Changing a nanobody against a LuxR family regulator

A binder for this site has to cover oily helix side chains while also dealing with the acidic and basic groups in the loops and strands beside them. Burying hydrocarbon is generally favorable, but a polar group stripped of water needs a new partner, and everything must fit in the space available. The target is a two-component transcriptional regulator of the LuxR family from Nitrolancea hollandica Lb, and the binder is a nanobody. None of these nanobodies has been made or assayed, so all structures and outcomes are computed predictions.

Target sequence: MNTSSSPPAEISPARLVIVDDHALVREGLRSMLEAEPDLHIAGEAANGREAIELCRRLRPDVVLMDLRMPVMDGIAATRRIKAEYPSTHVIILTIRDSPDYLTEAREAGADAYLLKEVSHQEIAATIRHVLQRQPVRQQWRL

Starting nanobody: DVQLVESGGGLVQPGGSLRLSCAASESISGVLMMAWYRQGPGEQRELVAVIMSNGATVYADSVKGRFTISRDNAKNMVYLLMSNLRPEDTAVYYCNRRFAPPWGQGTQVTVSS

Folding the sequences together gives this model.
């Protein structure tokens, strides 16, 4: 039955910010994710302080946040972003699978926690998953 | 944990070519990123090439156009084909999937006339 009432596809790419202190990692993530027609990299940051500034200027839909960075780490940045821009989703993308980091990320308000060792399909799927939710205090939390 | 073993280094003349290999102890087909780093004498470790799980590749400016990273998921291998080698490419080369320690022993590449 092809009459199911899916909403018409409004292709407005999700606006992403990539935060990682390695420039080549950011470039690789951009190249990989921009191959997806529903994703667009709106900005990049090398540390948490720059990430917060980009969120102010760009109001992205999703931030892909590394944890360990100079200047300001990703936990501190996530806490600030979620407090100041609660409709911006934060996905942690890190090398660490420590239960302590997962707990800290959740308490900081991160929307998801991924290892850099996951596939690009898993990253894209996670982005799409968090974007099916409304700003955290409206639809998904009520 | 996945073990990564680098090999294929050696002594080459300027302008020469060399192919480095990285053998993984487990499947790499689902691994987001595989990378080659290098560390020259007295230098900090430098990321030189990345290959993403979808096949996309990224290179440092210093090696762009001369180095090619590739992966063979069926063999759990990552390669670095180095062409038109220069003395400044002299370094220990490391394969890594975590972008962080631990590091393997690496494989020495020496470019000298």
């Amino acid at each position: 039955m092809n009459t199911s009432s899916s909403p018409p596809a409004e292709i407005s790419p999700a606006r992403l910010v990539i935060v990682d202190d390695h420039a080549l990692v950011r470039e690789g993530l951009r190249s990989m994710l921009e191959a997806e027609p529903d994703l667009h990299i709106a900005g990049e940051a090398a540390n948490g302080r720059e990430a917060i500034e980009l969120c102010r200027r760009l109001r992205p839909d999703v931030v892909l946040m590394d944890l360990r960075m100079p200047v300001m780490d990703g936990i501190a940045a996530t806490r600030r972003i979620k407090a100041e821009y609660p409709s911006t989703h934060v996905i942690i993308l890190t090398i660490r699978d420590s239960p302590d980091y997962l707990t800290e990320a959740r308490e900081a308000g991160a929307d998801a926690y991924l290892l850099k060792e996951v596939s690009h399909q898993e990253i894209a799927a996670t982005i799409r998953h968090v974007l099916q939710r409304q700003p955290v205090r409206q639809q998904w939390r009520l | 944990d996945v073990q990564l073993v680098e090999s294929g280094g050696g002594l080459v003349q300027p302008g020469g070519s060399l192919r480095l290999s990285c053998a993984a102890s487990e499947s790499i087909s689902g691994v987001l990123m595989m990378a080659w780093y290098r560390q020259g004498p007295g230098e900090q470790r430098e990321l030189v090439a990345v290959i993403m799980s979808n096949g996309a590749t990224v290179y440092a400016d210093s090696v762009k156009g001369r180095f090619t990273i590739s992966r063979d998921n069926a063999k759990n291998m990552v390669y670095l084909l180095m062409s038109n080698l220069r003395p400044e490419d002299t370094a220990v080369y490391y394969c890594n999937r975590r972008f962080a320690p631990p590091w393997g022993q690496g494989t020495q590449v020496t470019v000298s006339s």

Residues are numbered sequentially along each chain, without an antibody numbering scheme. Each variant is built from the current lead and compared with it, beginning with the starting nanobody.

S53L changes a CDR2 serine that hydrogen bonds to the target's His120, including its backbone. The variant ranks far worse, and the model cannot place it reliably on the target. Leucine has no hydroxyl and takes more room, so lost hydrogen bonds and crowding are both plausible causes.

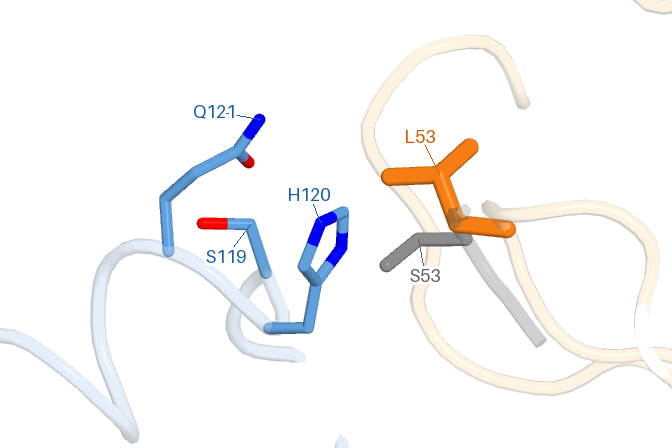
S53L beside the target's Ser119, His120 and Gln121, with the old side chain gray, the new one orange and target residues blue. In every panel, a dashed line is a polar contact in that particular model; the text counts only contacts that most of the models share.

R98G removes a CDR3 arginine that lies close to another positive charge, the target's Arg96. The variant ranks about the same and is not kept. Gly98 only grazes the target's Ile95 and Lys116. The binder's Leu47 and Ala100 reach the target's His22 and Ile95 respectively, while its Met33 leaves Lys116. Any relief from repulsion may be offset by having no side chain to interact with.

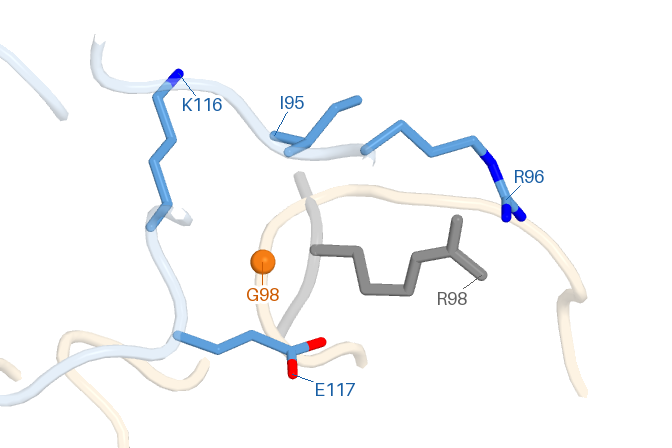
R98G with the target's Ile95, Arg96, Lys116 and Glu117.

V58L enlarges a CDR2 valine that rests against the target's helical Leu24 and Glu27. By the model, this nanobody is far less likely to bind, and no dependable complex emerges. Both side chains are hydrophobic, so the likely trouble is leucine's longer reach toward the helix.

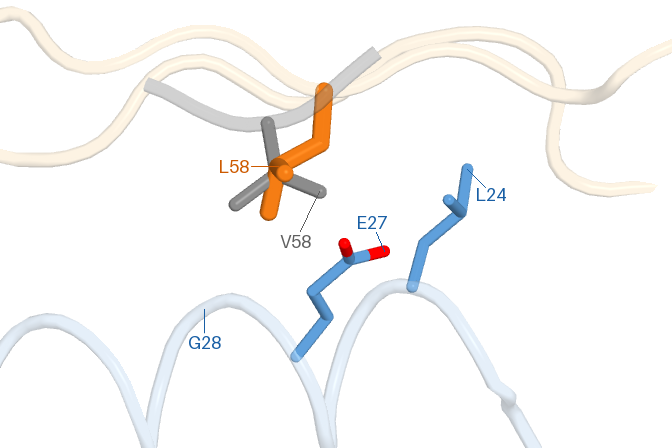
V58L beside the target's Leu24, Glu27 and Gly28.

V58L+R98N pairs the same replacement of the valine against the target's Leu24 and Glu27 with a neutral amide in place of the arginine near its Arg96. The pair ranks far worse, with an uncertain binding geometry. Since V58L does this alone, little can be learned about Asn98, except that it provides no rescue.

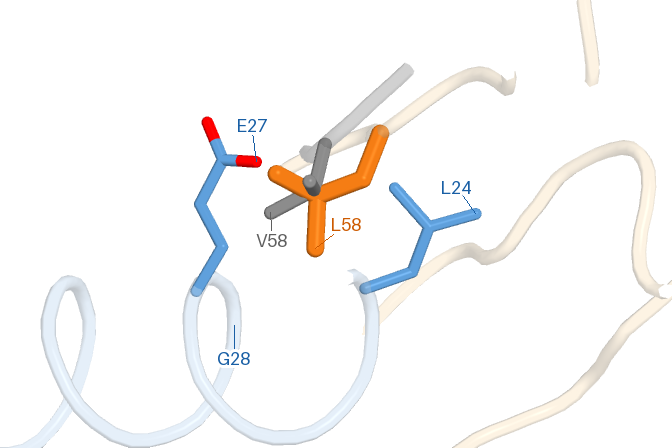
The V58L change of V58L+R98N, with the target's Leu24, Glu27 and Gly28.

L32N alters a CDR1 leucine nestled among the target's Met32, Lys116, His120 and Ile123, its backbone hydrogen bonded to that of Val118. The change is predicted to weaken binding greatly, and the model finds no convincing placement. Asparagine is roughly leucine-shaped, which points to polarity as the cause: an amide would give up water to enter a largely oily pocket.

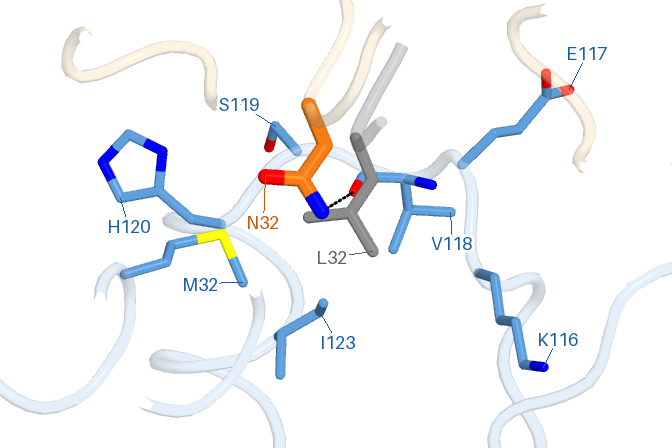
L32N among the target's Met32, Lys116, Val118, His120 and Ile123.

V58A trims the CDR2 valine that contacts the target's Leu24 and Glu27. The modelled interface improves, and this variant becomes the current lead. Ala58 touches only Glu27, while the binder's Val50 now meets Leu24. The binder's Leu32 loses contact with the target's His120, and its Met33 with Lys116. Taken with the leucine result, this suggests that a smaller side chain lets the nanobody settle more comfortably against the helix.

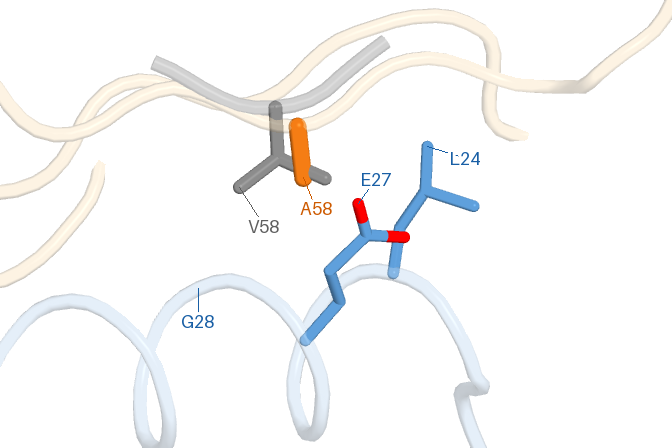
V58A next to the target's Leu24, Glu27 and Gly28.

L32E+Y59S changes two binder residues. In the current lead, Leu32 sits among the target's Met32, Leu93, Lys116 and Ile123, with backbone hydrogen bonds to Lys116 and Val118, while Tyr59 in CDR2 just brushes the target's Leu24 and Glu27. The combination is expected to hurt badly and yields no trustworthy complex. Burying a charge at position 32 is the likelier cause, given the asparagine result, but Y59S is not tested separately.

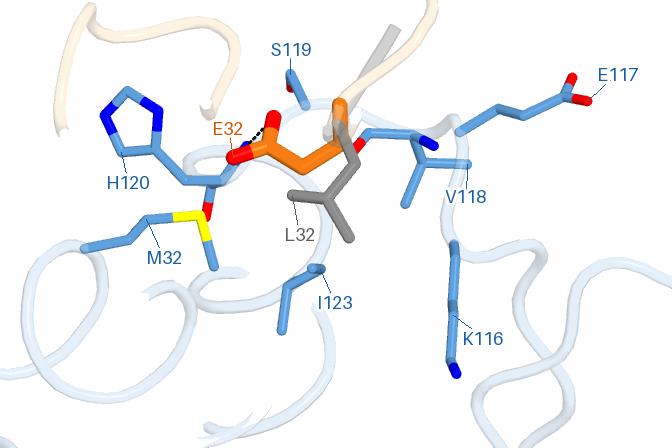
The L32E change with the target's Met32, Lys116, Val118 and Ile123.

G30N+R98Q introduces an amide into both CDR1 and CDR3. Gly30 lightly touches the target's Glu117, Val118 and Ser119, and Arg98 in this lead forms a salt bridge with Glu117. The variant is more likely to bind, by the model, and becomes the current lead, with V58A retained.

Asn30 makes a backbone hydrogen bond with the target's Val118. Gln98 hydrogen bonds to the target's Asp20 and Lys116 and lies against Val25. Elsewhere, the binder's Ser53 gains contact with the target's Ser119, Ala58 reaches Leu24, and Phe99 moves from Val25 to His22. Glutamine can both donate and accept hydrogen bonds, which may suit a spot with acidic and basic neighbors, but the gain cannot be assigned to either change alone.

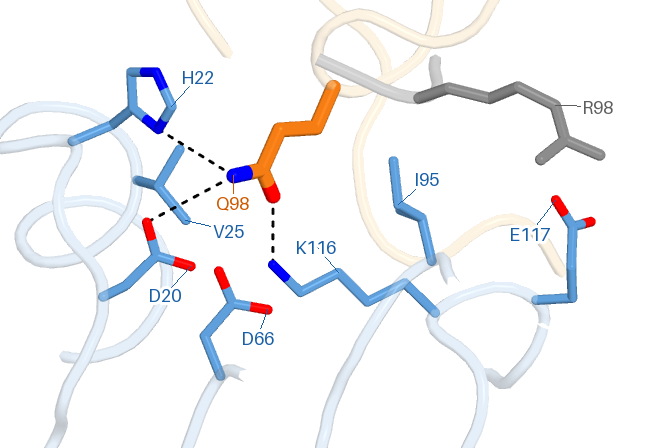
The R98Q change with the target's Asp20, His22, Val25, Lys116 and Glu117.

Q98W puts a large aromatic ring in place of the glutamine that bonds to the target's Asp20 and Lys116. It ranks worse. Trp98 lies against the target's Val25, Ile95 and Lys116 and hydrogen bonds to the Lys116 backbone, but the link to Asp20 is gone. The binder's Ser53 and Ala58 also lose their contacts with Ser119 and Leu24. Added hydrophobic surface apparently does not repay the lost polar partner and the altered fit.

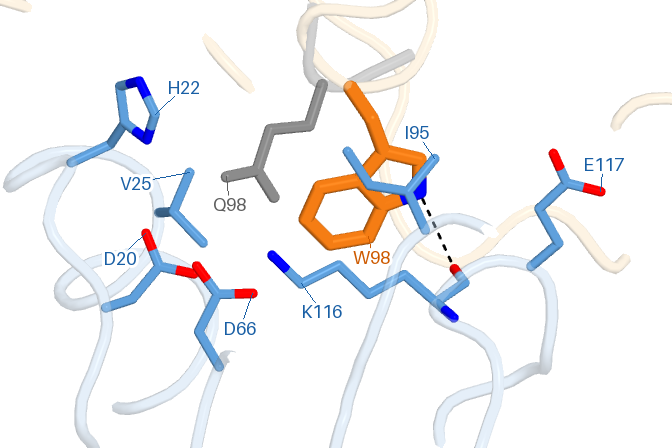
Q98W with the target's Asp20, Val25, Ile95 and Lys116.

V31G+L32Y changes neighbors in CDR1: Val31, which skims the target's Lys116, Glu117 and Val118, and Leu32, which fills the pocket lined by Met32, Leu93, Lys116 and Ile123. The variant is much less likely to bind, by the model, and its position on the target is unresolved. Tyrosine may be too large or too polar for the pocket, and glycine may loosen the loop. The two effects cannot be separated.

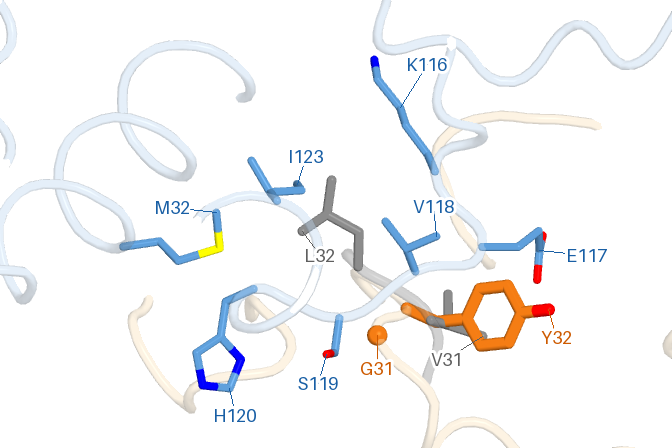
V31G+L32Y laid onto the earlier design's pose, with the target's Met32, Lys116, Val118 and Ile123.

A58V restores the original valine where the current lead's alanine touches the target's Leu24 and Glu27. The modelled interface deteriorates. Val58 reaches the same target residues, but the binder's Val50 loses Leu24, Ala56 loses Met32, and Gln98 loses its hydrogen bond to Asp20. Alanine thus outranks valine in both backgrounds, plausibly because extra bulk here holds other parts of the nanobody away from the target.

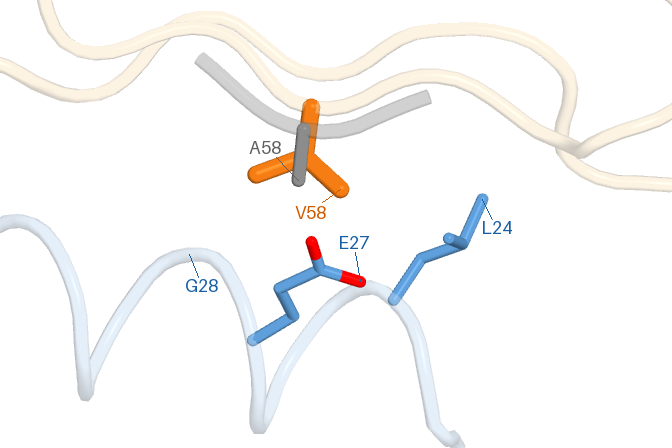
A58V against the target's Leu24, Glu27 and Gly28.

L32F+S53T enlarges both the pocket leucine and the serine that touches the target's Ser119 and hydrogen bonds to His120. Together they are predicted to weaken binding. Thr53 keeps the serine's interactions. Phe32 keeps its backbone bonds and its contacts with the target's Lys116 and Ile123, but trades Met32 and Leu93 for Leu29, and the binder's Ala58 loses Leu24. The ring may fit the pocket less well, although threonine's extra methyl could also contribute.

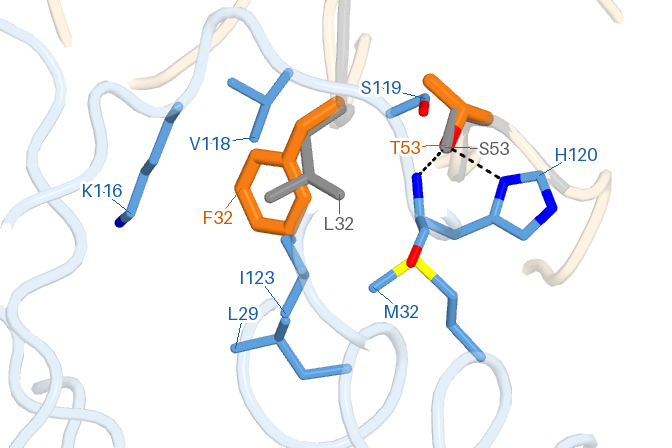
L32F+S53T with the target's Leu29, Met32, Lys116, Ser119, His120 and Ile123.

N30H+R97N replaces the asparagine whose backbone bonds to the target's Val118 and the CDR3 arginine that forms a salt bridge with Glu117. This pair is expected to hurt. His30 bonds to the backbone of the target's Ser119 instead, and Asn97 has no lasting partner. The binder's Phe99 regains Val25, but Ser53 loses Ser119, Ala58 loses Leu24, and Gln98 loses Asp20. The missing salt bridge is a reasonable explanation, though His30 may share the blame.

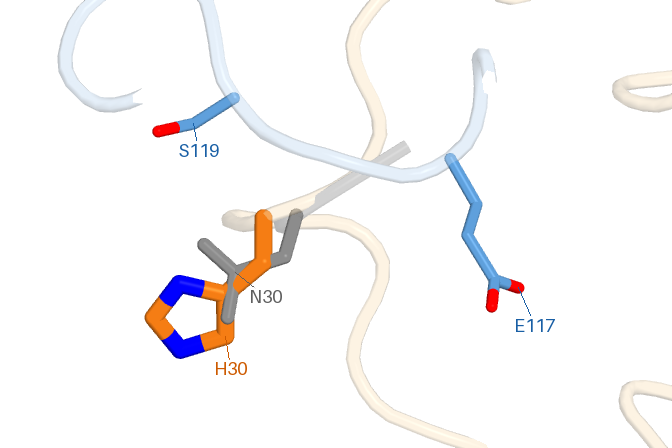
The N30H change with the target's Glu117 and Ser119.

N54G strips the side chain from a CDR2 asparagine that leans on the target's Met32 and His120 and hydrogen bonds to His120 through its backbone. The variant ranks worse. Gly54 preserves the backbone bond but loses the other contacts, suggesting that the asparagine helps by covering target surface, and perhaps by keeping the loop less flexible.

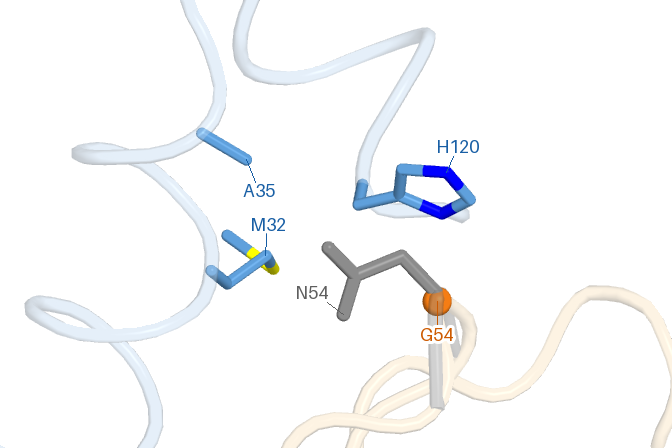
N54G near the target's Met32, Ala35 and His120.

S53Y moves the hydroxyl of Ser53, which sits by the target's Ser119 and bonds to His120, to the end of an aromatic ring. The modelled interface deteriorates sharply. Tyr53 rests against His120 without the hydrogen bonds. The binder's Asn54 also loses its bond to His120, and Leu32 loses both its Leu93 contact and its backbone bond to Val118. Along with the leucine result, this suggests that the hydroxyl must sit close to the backbone, on a small side chain.

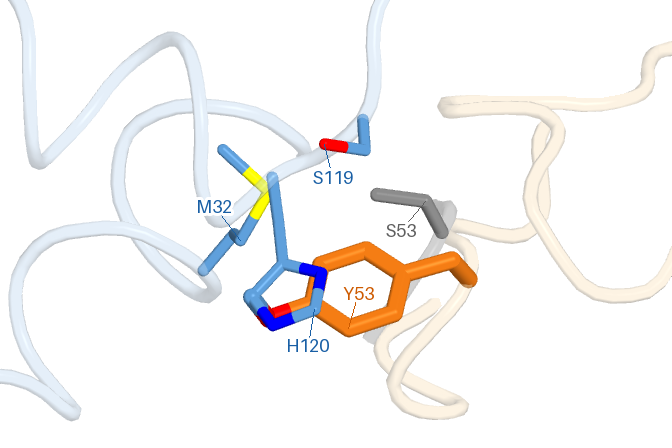
S53Y with the target's Met32, Ser119 and His120.

M52L swaps a CDR2 methionine lying across the target's Gly28, Leu29 and Met32 for a branched hydrophobic residue of similar size. The change is predicted to weaken binding greatly. Leu52 still touches Gly28 and Met32 but misses Leu29, and the binder's Phe99 picks up Val25. Methionine's slender, flexible chain may reach where leucine cannot, though such modest contact differences do not fully explain so large a drop.

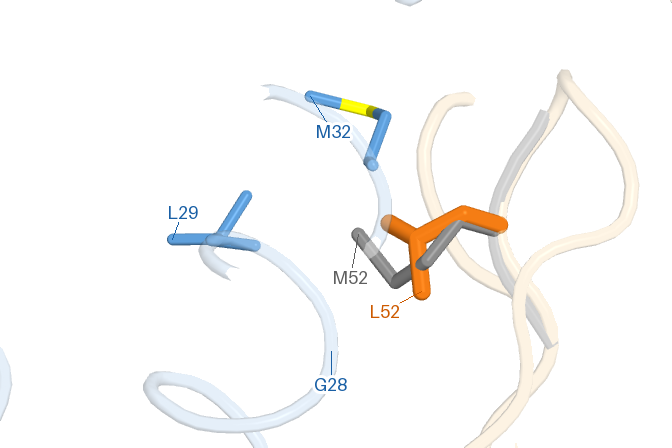
M52L over the target's Gly28, Leu29 and Met32.

The best design overall is G30N+V58A+R98Q. It ranks far better than the starting nanobody, and the model is confident in its interface.

Final nanobody: DVQLVESGGGLVQPGGSLRLSCAASESISNVLMMAWYRQGPGEQRELVAVIMSNGATAYADSVKGRFTISRDNAKNMVYLLMSNLRPEDTAVYYCNRQFAPPWGQGTQVTVSS

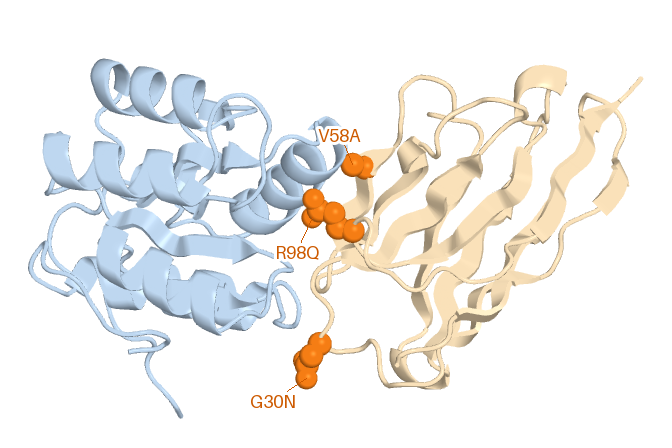
The final complex, with the target pale blue, the nanobody pale orange and the side chains changed by G30N+V58A+R98Q as orange spheres.

For this target, the predictions favor hydrophobic side chains of particular shapes. The binder's Leu32 fills the pocket formed by the target's Met32, Leu93, Lys116 and Ile123, and its Met52 reaches past Gly28 to Leu29. Position 58 does best with a small alanine against the target's Leu24 and Glu27, with the binder's Leu47 and Val50 also covering Leu24 and its Lys64 pairing with Glu27.

Around this core, the predictions favor well-placed polar partners: the binder's small Ser53 and neighboring Asn54 at the target's His120, the backbones of Asn30 and Leu32 at Val118, Arg97 at Glu117, and Gln98 at Asp20 and Lys116. The support for positions 30 and 97, and for glutamine over arginine at 98, comes only from paired changes. The model argues against polarity at binder position 32, and less certainly against rings there. It also disfavors leucine at 52, glycine at 54, tryptophan at 98, and added bulk at 53 or 58.